The target is GrpE from an unclassified Erysipelothrix, possibly a single domain of the full protein. GrpE proteins are nucleotide exchange factors for the chaperone DnaK. Every structure and every outcome described here was computed; nothing was measured at the bench.

Target sequence: MLEIETLKNDYLKTFADTENLKKRLQREHEQTRKYRIQSFALSVLPVIDNLERALSQDTSDEAFREGVKMIYDRLMASLLAEGVEPIEALNQPFDPNIHQAMMMEEVEGVEPNTVVMELQKGYMLKDRILRASLVKVSQ

The starting design was an 87-residue helical minibinder, with a strongly acidic first helix and a third helix rich in leucine and isoleucine. The model could not place it reliably on GrpE, so its contacts at the outset were unknown. It served as the first template, the design against which each new variant was compared.

Starting design: DEEEAEEEMKHLMILAEVLSEVIDLYPDRAENNSDDVVEKFEKYAKKAEKAYKKIKEIQKSSKKDVESMEELTEELVKIILKILKLL

This is the structural model for those sequences.
Amino acid sequence: MLEIETLKNDYLKTFADTENLKKRLQREHEQTRKYRIQSFALSVLPVIDNLERALSQDTSDEAFREGVKMIYDRLMASLLAEGVEPIEALNQPFDPNIHQAMMMEEVEGVEPNTVVMELQKGYMLKDRILRASLVKVSQ
Amino acid sequence: DEEEAEEEMKHLMILAEVLSEVIDLYPDRAENNSDDVVEKFEKYAKKAEKAYKKIKEIQKSSKKDVESMEELTEELVKIILKILKLL
Repeated sequence: MLEIETLKNDYLKTFADTENLKKRLQREHEQTRKYRIQSFALSVLPVIDNLERALSQDTSDEAFREGVKMIYDRLMASLLAEGVEPIEALNQPFDPNIHQAMMMEEVEGVEPNTVVMELQKGYMLKDRILRASLVKVSQ
Repeated sequence: DEEEAEEEMKHLMILAEVLSEVIDLYPDRAENNSDDVVEKFEKYAKKAEKAYKKIKEIQKSSKKDVESMEELTEELVKIILKILKLL
């Protein structure tokens, strides 16, 4: 009688432990997939930065500019499809969770602690920060 | 798993196409470049050709190795950045 009850309790505990392990493994698998998307996006950010630099140059070669723009737009569309989006920084209140202030400047007519310049674009992957925006902030 | 391999192949193909497009921009600039820059571009173009061959081998394979695709993705990013530096 007592041994039978002990065996039942051991079985139920083992079953519950197995179900908990299964749920943990499923969660770990999803996190691994999310990490790989994040790793890809982080690798691509320098490519985007260089394309943006090329687009910002004052050049009369319109065929070159159009080619760079097409590459940039295609790469950005691919990142958006993965859930990677740029952080809005310019003219926003400074937020140390998503922005990194590189310098401070007094700007007439602008409220203190406002992003007045975006030095480097930051990015989010869904609910996670990939890279904070590098900004100049009013004081 | 199959879903993970398909996702990595998409990433690899995106970067492969970006690399091809970056290479195609070079001829318009090369006419004004030094011999040193031309030699560097030719070196990176050869690395791109080797990378394309590896991609084709993976596409023909019945088993797609995610780790091999991730390594090739990193290699493509490096080649793209090197060529962009020359432009």

## Trial 1: E4K, E21D, L81H

Three mutations were made together: E4K and E21D in the binder's helix 1, and L81H in helix 3. With no dependable placement of the template, nobody could say what E4, E21 or L81 had been touching. Predicted binding was weaker, and the template stayed as it was. The variant could not be placed reliably either, so contacts do not explain the result. L81H did exchange a greasy side chain for a more polar one, which may have cost some burial, but the other two mutations could equally have mattered.

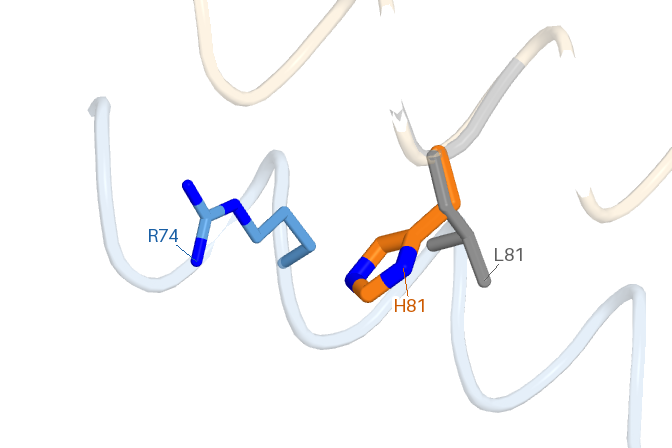
Close-up of L81H, with the earlier binder laid onto the variant's pose: old side chain gray, new one orange, and the target's R74 blue. These views use one predicted model apiece and draw its polar contacts as dashes; some don't hold up in repeat predictions, and the text doesn't count them.

## Trial 2: E7D, E17D

Both mutations shortened an acidic side chain in helix 1 while keeping its negative charge. The contacts of E7 and E17 in the template were again unknown. The pair was predicted to improve binding, so E7D and E17D were carried forward into a new template. This complex could be placed with confidence. D7 lay against the target's R36 and formed a salt bridge with it, while D17 made only marginal contact with R74. Attraction between D7 and R36 probably helped, though glutamate carries the same charge, so the benefit of the shorter side chain remains unexplained.

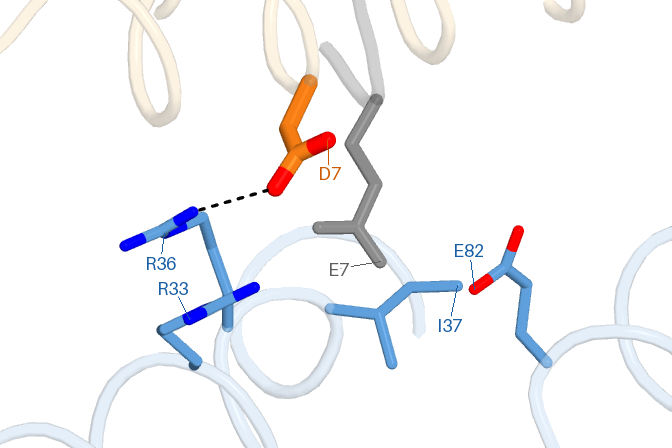
Close-up of E7D with the target's R33, R36, I37 and E82.

## Trial 3: K10D, V77Y

In the new template, K10 on helix 1 formed a salt bridge with the target's E82, and V77 on helix 3 rested against S43. K10D reversed the charge at the first position; V77Y put a bulky aromatic ring at the second. Together they were predicted to be strongly deleterious, and the template was kept. The variant had no reliable pose, so its new contacts cannot be read. A likely contributor is repulsion between D10 and E82, two negative charges where there had been an attractive pair.

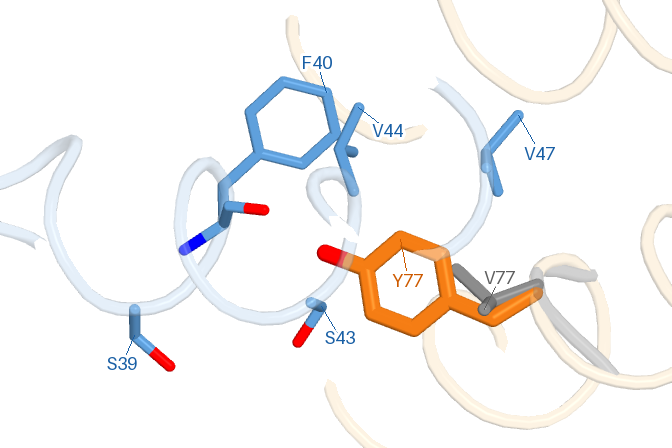
Close-up of V77Y, with the variant laid onto the earlier design's pose, beside the target's S39, F40, S43, V44 and V47.

## Trial 4: E3K, L81F

E3, near the start of helix 1, lay against the target's R33 and formed a salt bridge with it. L81 on helix 3 nestled among P46, V47 and N50. The mutations turned E3 into a lysine and L81 into a larger, aromatic phenylalanine. The pair was predicted to impair binding, and the template did not change. Where the new side chains went could not be determined. K3 would have set one positive charge against another at R33, a plausible penalty, but the effect of L81F cannot be separated from it.

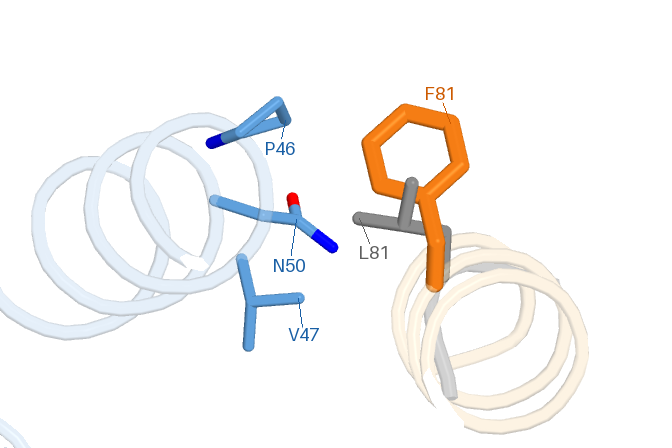
Close-up of L81F with the target's P46, V47 and N50.

## Trial 5: E3D, L15R, V77Y

This trial again altered E3, the partner of R33, this time to the shorter acid aspartate. It also replaced L15, which sat against the target's F40, with arginine, and V77, the neighbor of S43, with tyrosine. Predicted binding was much weaker, and the template stood. No trustworthy pose emerged for the variant. Because E3D kept its negative charge, the more likely trouble was L15R, which brought a charged side chain to a greasy contact with F40, although V77Y may have contributed.

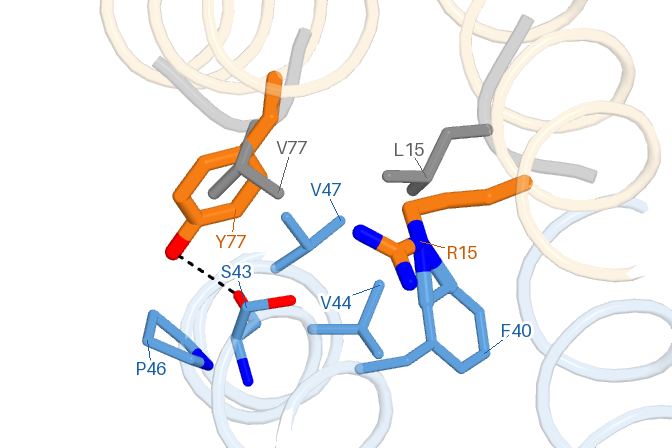
Close-up of V77Y and L15R with the target's F40, S43, V44, P46 and V47.

## Trial 6: K10E, R29Y, L87A

K10 was the salt-bridge partner of E82. R29, at the far end of helix 1, paired with the target's D61 and also lay on F64. L87, in the binder's C-terminal tail, touched F64 too. The mutations made these residues glutamate, tyrosine and alanine. The set was predicted to diminish binding, and none of it was carried forward. The variant's contacts could not be resolved. K10E and R29Y each removed a positive charge facing a target acid, which probably hurt; the share due to trimming L87 is unknown.

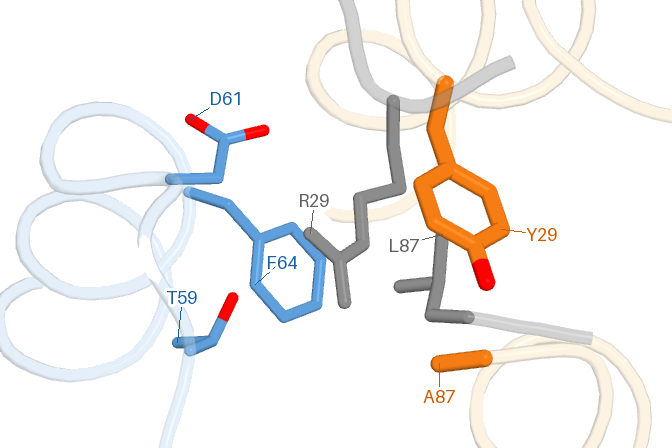
Close-up of R29Y and L87A with the target's T59, D61 and F64.

## Trial 7: I80R, L81A

Two neighboring residues on helix 3 changed here. I80 rested on the target's V47, and L81 contacted P46, V47 and N50. I80R introduced a long, charged side chain, while L81A cut a leucine back to a methyl group. The double mutation was predicted to be severely deleterious, so the template remained. The model settled on no dependable pose. The probable reason is loss of greasy contact around V47, through added charge at one position and lost bulk at the other.

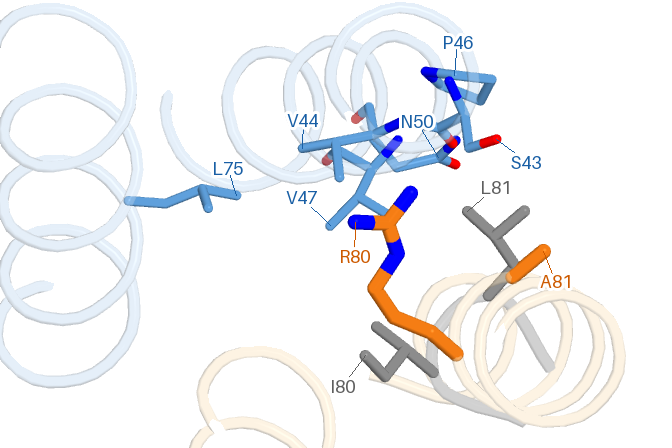
Close-up of I80R and L81A, with the variant laid onto the earlier design's pose, beside the target's S43, V44, P46, V47, N50 and L75.

## Trial 8: K10L, R29Y, V77Y

K10 and R29 were the template's two positively charged contacts, bridging to E82 and D61 respectively, with R29 also touching F64. V77 sat against S43. The mutations substituted leucine at 10 and tyrosine at both 29 and 77. Binding was predicted to fall sharply, and the template was retained. New contacts could not be assigned. Both salt bridges depended on positive charges that the variant lacked, which offers a reasonable explanation, though V77Y could have added to the damage.

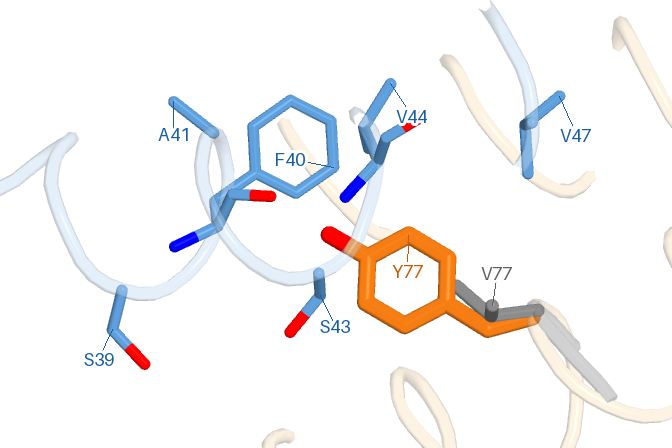
Close-up of V77Y, with the variant laid onto the earlier design's pose, beside the target's S39, F40, A41, S43, V44 and V47.

## Trial 9: E21S, L25H, R29H

All three mutations fell in the second half of helix 1. E21 lay on the target's I71 and R74 and bridged to R74; L25 sat on G67 and I71; R29 contacted F64 and paired with D61. Serine replaced the first, and histidine the other two. The combination was predicted to impair binding badly, leaving the template in place. The variant had no clear placement. E21S removed the charge that had attracted R74, and L25H made a greasy contact more polar; either may have weakened this stretch.

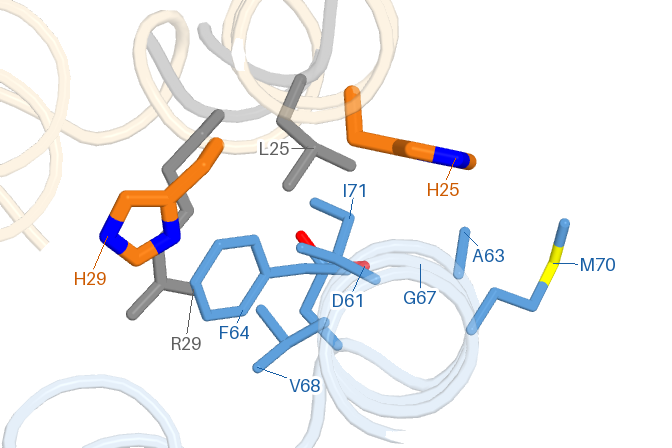
Close-up of L25H and R29H with the target's D61, F64, G67, V68 and I71.

## Trial 10: E3A, E4R, V18I

E3 held the target's R33 through contact and a salt bridge, and E4 lay against R36. V18 made only slight contact with I71 and L75. The mutations neutralized position 3, reversed the charge at position 4 and added a little bulk at position 18. Predicted binding was far weaker, and nothing was carried over. No pose could be trusted for the variant. The likeliest cause is electrostatic: negative charge disappeared from a patch facing two target arginines, and a positive one took its place.

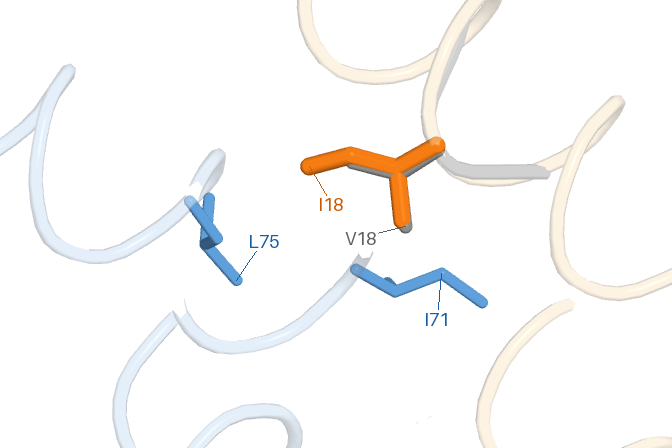
Close-up of V18I, with the variant laid onto the earlier design's pose, beside the target's I71 and L75.

## Trial 11: H11I, L25Y, L81V

H11, on helix 1, rested on the target's I37 and F40. L25 contacted G67 and I71, and L81 sat among P46, V47 and N50. H11I made the first position greasier, L25Y added a ring, and L81V shortened the leucine. This set was predicted to be highly deleterious, and the template was unchanged. The variant's interface stayed unresolved. All three replacements can make greasy contacts, so polarity alone does not account for the drop; a poorer fit in size or shape is possible.

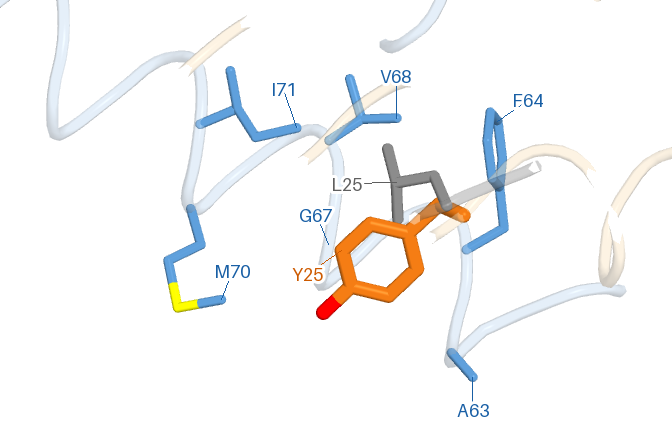
Close-up of L25Y with the target's A63, F64, G67, V68, M70 and I71.

## Trial 12: H11I, L15W, E21Y

H11 and L15 both met the target's F40, with H11 also on I37. E21 touched I71 and R74 and formed its salt bridge with R74. The mutations brought in isoleucine, the much larger tryptophan, and tyrosine. Predicted binding was weaker, and the template carried on unaltered. Once more the model offered no firm pose. E21Y removed the negative charge opposite R74, a plausible loss, but H11I and L15W changed the surface near F40 at the same time.

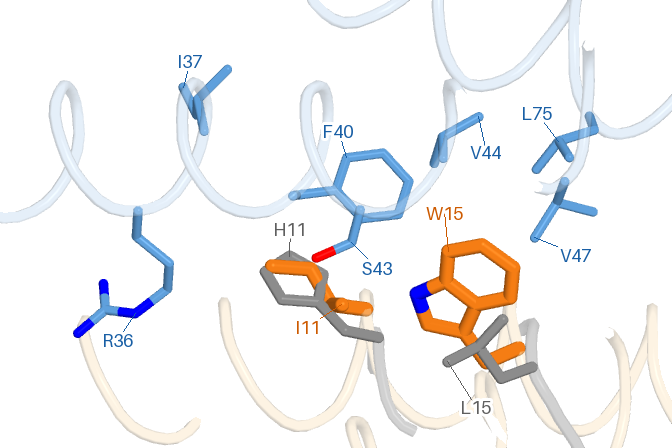
Close-up of L15W and H11I with the target's R36, I37, F40, V44 and V47.

## Trial 13: E21D, R29Y

Here E21, the partner of R74 and neighbor of I71, became the shorter aspartate. R29, bridged to D61 and lying on F64, became tyrosine. The two mutations were predicted to diminish binding, so the template held. The variant's contacts could not be read with confidence. E21D preserved the charge, which makes the loss of R29's positive charge opposite D61 the simpler suspect, yet the shorter reach of D21 cannot be ruled out.

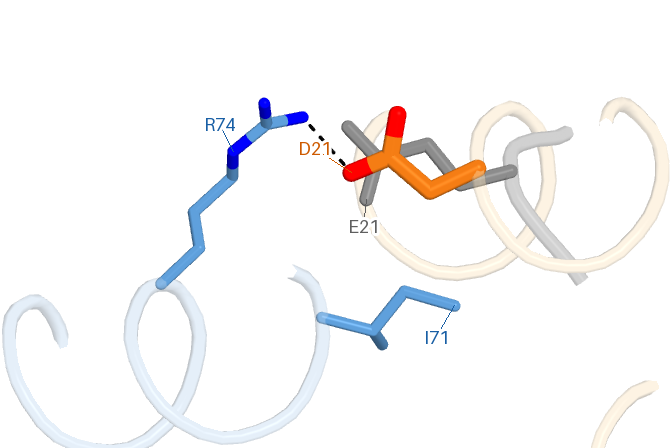
Close-up of E21D with the target's I71 and R74.

## Trial 14: H11Q, D17V, L87A

H11 sat on the target's I37 and F40, D17 made slight contact with R74, and L87 touched F64. The mutations changed them to glutamine, valine and alanine. This trio was predicted to boost binding greatly, and all three mutations joined E7D and E17D's successor in the new template, with valine now at position 17. Q11 kept both contacts of H11, V17 lay more fully against R74, and A87 had no lasting contact. Elsewhere L25 gained V68, Y26 gained F64 and T73 gained F40, while I14 lost F40, L25 lost I71 and L81 lost N50. The fuller contact at V17 may have helped, but the three mutations cannot be ranked.

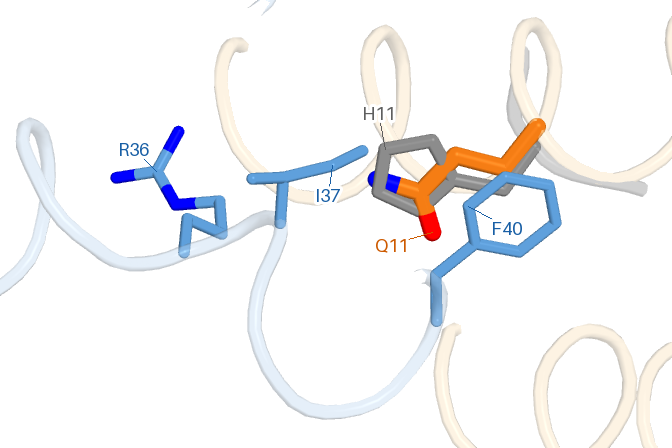
Close-up of H11Q with the target's R36, I37 and F40.

## Trial 15: E4K, Y26L, L84N

In this template E4 lay against the target's R36, Y26 against F64, and L84, on helix 3, against V47, N50 and L51. The mutations reversed the charge at 4, removed the aromatic ring at 26 and made position 84 polar. Predicted binding was much weaker, and the template stayed. The variant lacked a reliable pose. K4 facing R36 would bring like charges together, and that probably counted against it, alongside the unseparated effects of the other two.

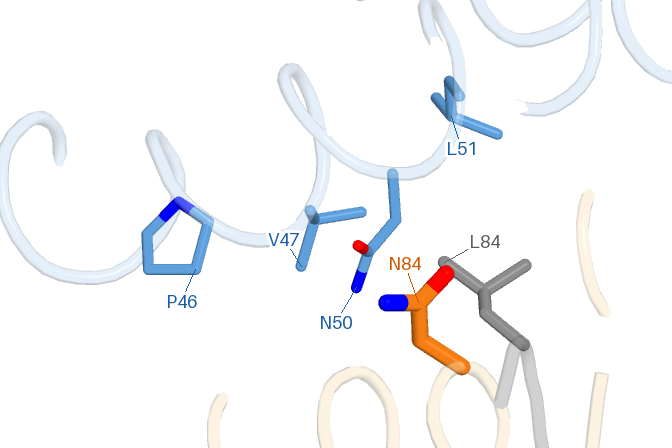
Close-up of L84N with the target's P46, V47, N50 and L51.

## Trial 16: V22T, D28A, L81N

V22 had only a light contact with the target's I71, D28 had no lasting one, and L81 rested on P46 and V47. They became threonine, alanine and asparagine. The result was predicted to be strongly deleterious, and the template was kept. This time the contacts could be compared. T22 and A28 behaved like their predecessors, while N81 kept V47, lost P46 and gained a hydrogen bond to N50. The pose also shifted, and E3 no longer lay against R33. The new hydrogen bond probably did not repay the lost greasy contact.

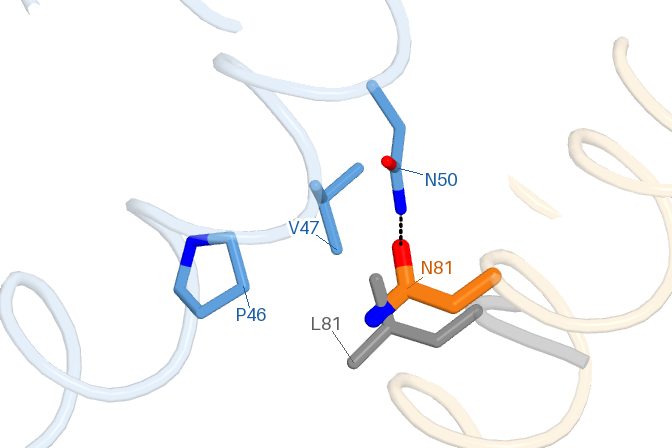
Close-up of L81N with the target's P46, V47 and N50.

## Trial 17: K10E, L25Y, K85I

K10 bridged to the target's E82, L25 covered F64, G67 and V68, and K85 brushed N50 from helix 3. The mutations were a charge reversal, an aromatic replacement and a switch from lysine to isoleucine. Binding was predicted to drop steeply, so the template did not move. E10 had no lasting contact, Y25 kept only G67, and I85 still just grazed N50. The changes at 10 and 25 are therefore the likelier causes: one lost an attractive charge pair, the other most of its greasy contact.

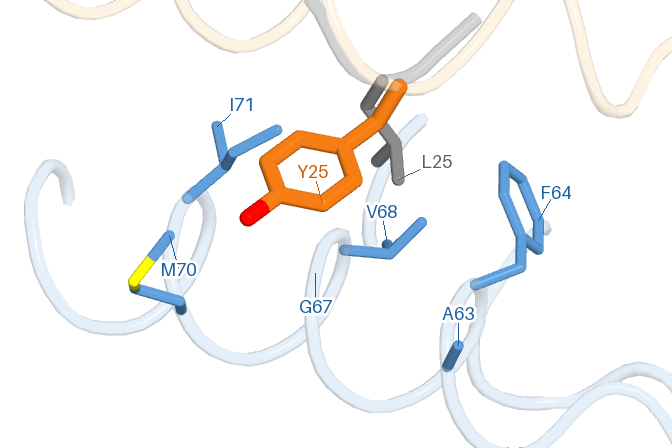
Close-up of L25Y with the target's F64, G67, V68 and I71.

## Trial 18: L15I, L25H, R29I

L15 sat on the target's F40, L25 on F64, G67 and V68, and R29 on F64. Isoleucine replaced L15 and R29, and histidine replaced L25. The trio was predicted to impair binding severely, and the template was left alone. No dependable contacts could be assigned to the variant. L25H put a more polar side chain on a largely greasy patch, a reasonable suspect, while L15I was the mildest chemical change of the three.

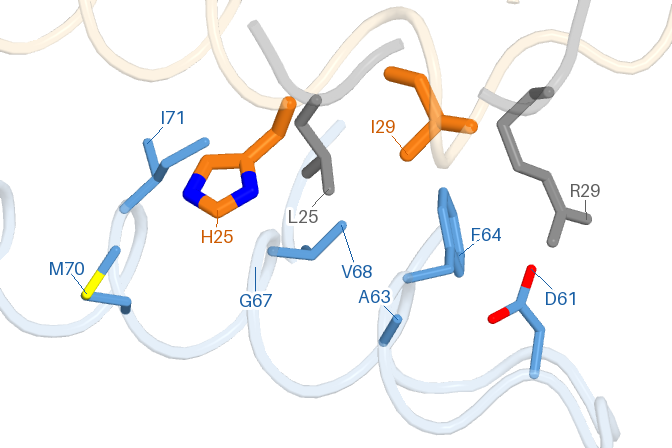
Close-up of L25H and R29I with the target's D61, F64, G67 and V68.

## Trial 19: E3Q, I80L, K85M

E3 lay on the target's R33 with a salt bridge, I80 rested on V47, and K85 lightly met N50. The mutations removed the charge at 3, reshaped the greasy side chain at 80 and replaced lysine with methionine at 85. Together they were predicted to be neutral, and the template was retained. Q3 only grazed R33 and R36, L80 kept V47, and M85 lightly met N50 and R53. V18 gained L75 and Y26 gained V68, but V17 lost R74. These gains may have offset the lost salt bridge.

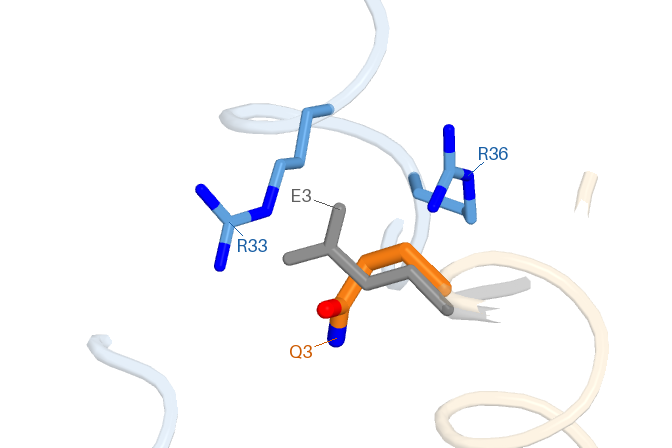
Close-up of E3Q with the target's R33 and R36.

## The best design and what this target wants

The best design was the template set in trial 14. It differs from the start by E7D, H11Q, E17V and L87A, and its predicted binding is far stronger.

Final design: DEEEAEDEMKQLMILAVVLSEVIDLYPDRAENNSDDVVEKFEKYAKKAEKAYKKIKEIQKSSKKDVESMEELTEELVKIILKILKLA

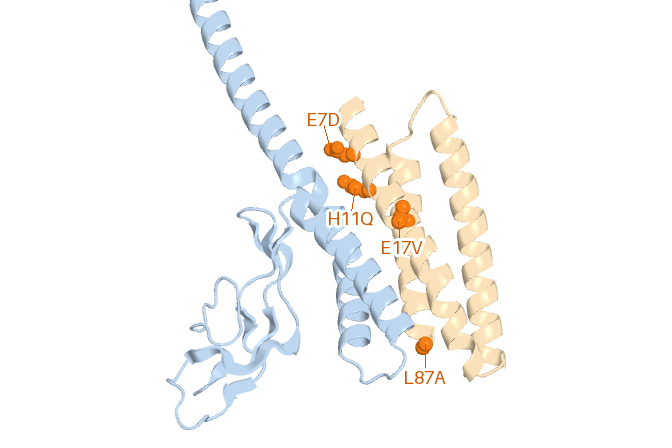
The whole final complex, with the target pale blue, the binder pale orange, and the side chains that differ from the start shown as orange spheres.

Every trial combined mutations, so these lessons concern patterns, not proven single effects. The predictions favor a binder whose helix 1 matches GrpE's charges. Acids suit positions 3, 4, 7 and 21, facing R33, R36 and R74. Lysine or arginine at 3 or 4 appeared only in weaker variants, as did every replacement of E21, even aspartate. Position 3 is less strict: glutamine there was part of a neutral set. K10 suits E82, and no acid or leucine tried in its place held up. R29 is also best kept; it lies on F64 in the final model, and tyrosine, histidine and isoleucine all came with losses.

Between the charges, the predictions favor leucines of the right size: L15 on F40, L25 on F64, G67 and V68, L81 on P46 and V47, and L84 on V47, N50 and L51. Every substitute tried at these positions came with weaker predicted binding, including greasy ones, so greasiness alone seems not to be enough. Position 80 accepted leucine for isoleucine in the neutral set, whereas arginine there accompanied a large loss. Glutamine at 11 and valine at 17 belong to the best design; isoleucine at 11 came only with losses.

What to avoid, then, is like charge facing like, polar or charged groups on the greasy patch around F40, V47 and F64, and tyrosine at 77, which was in a much weaker variant each time. The tail matters less clearly: L87A appeared in both a weaker and a much stronger variant, so its contact with F64 looks dispensable in the right context.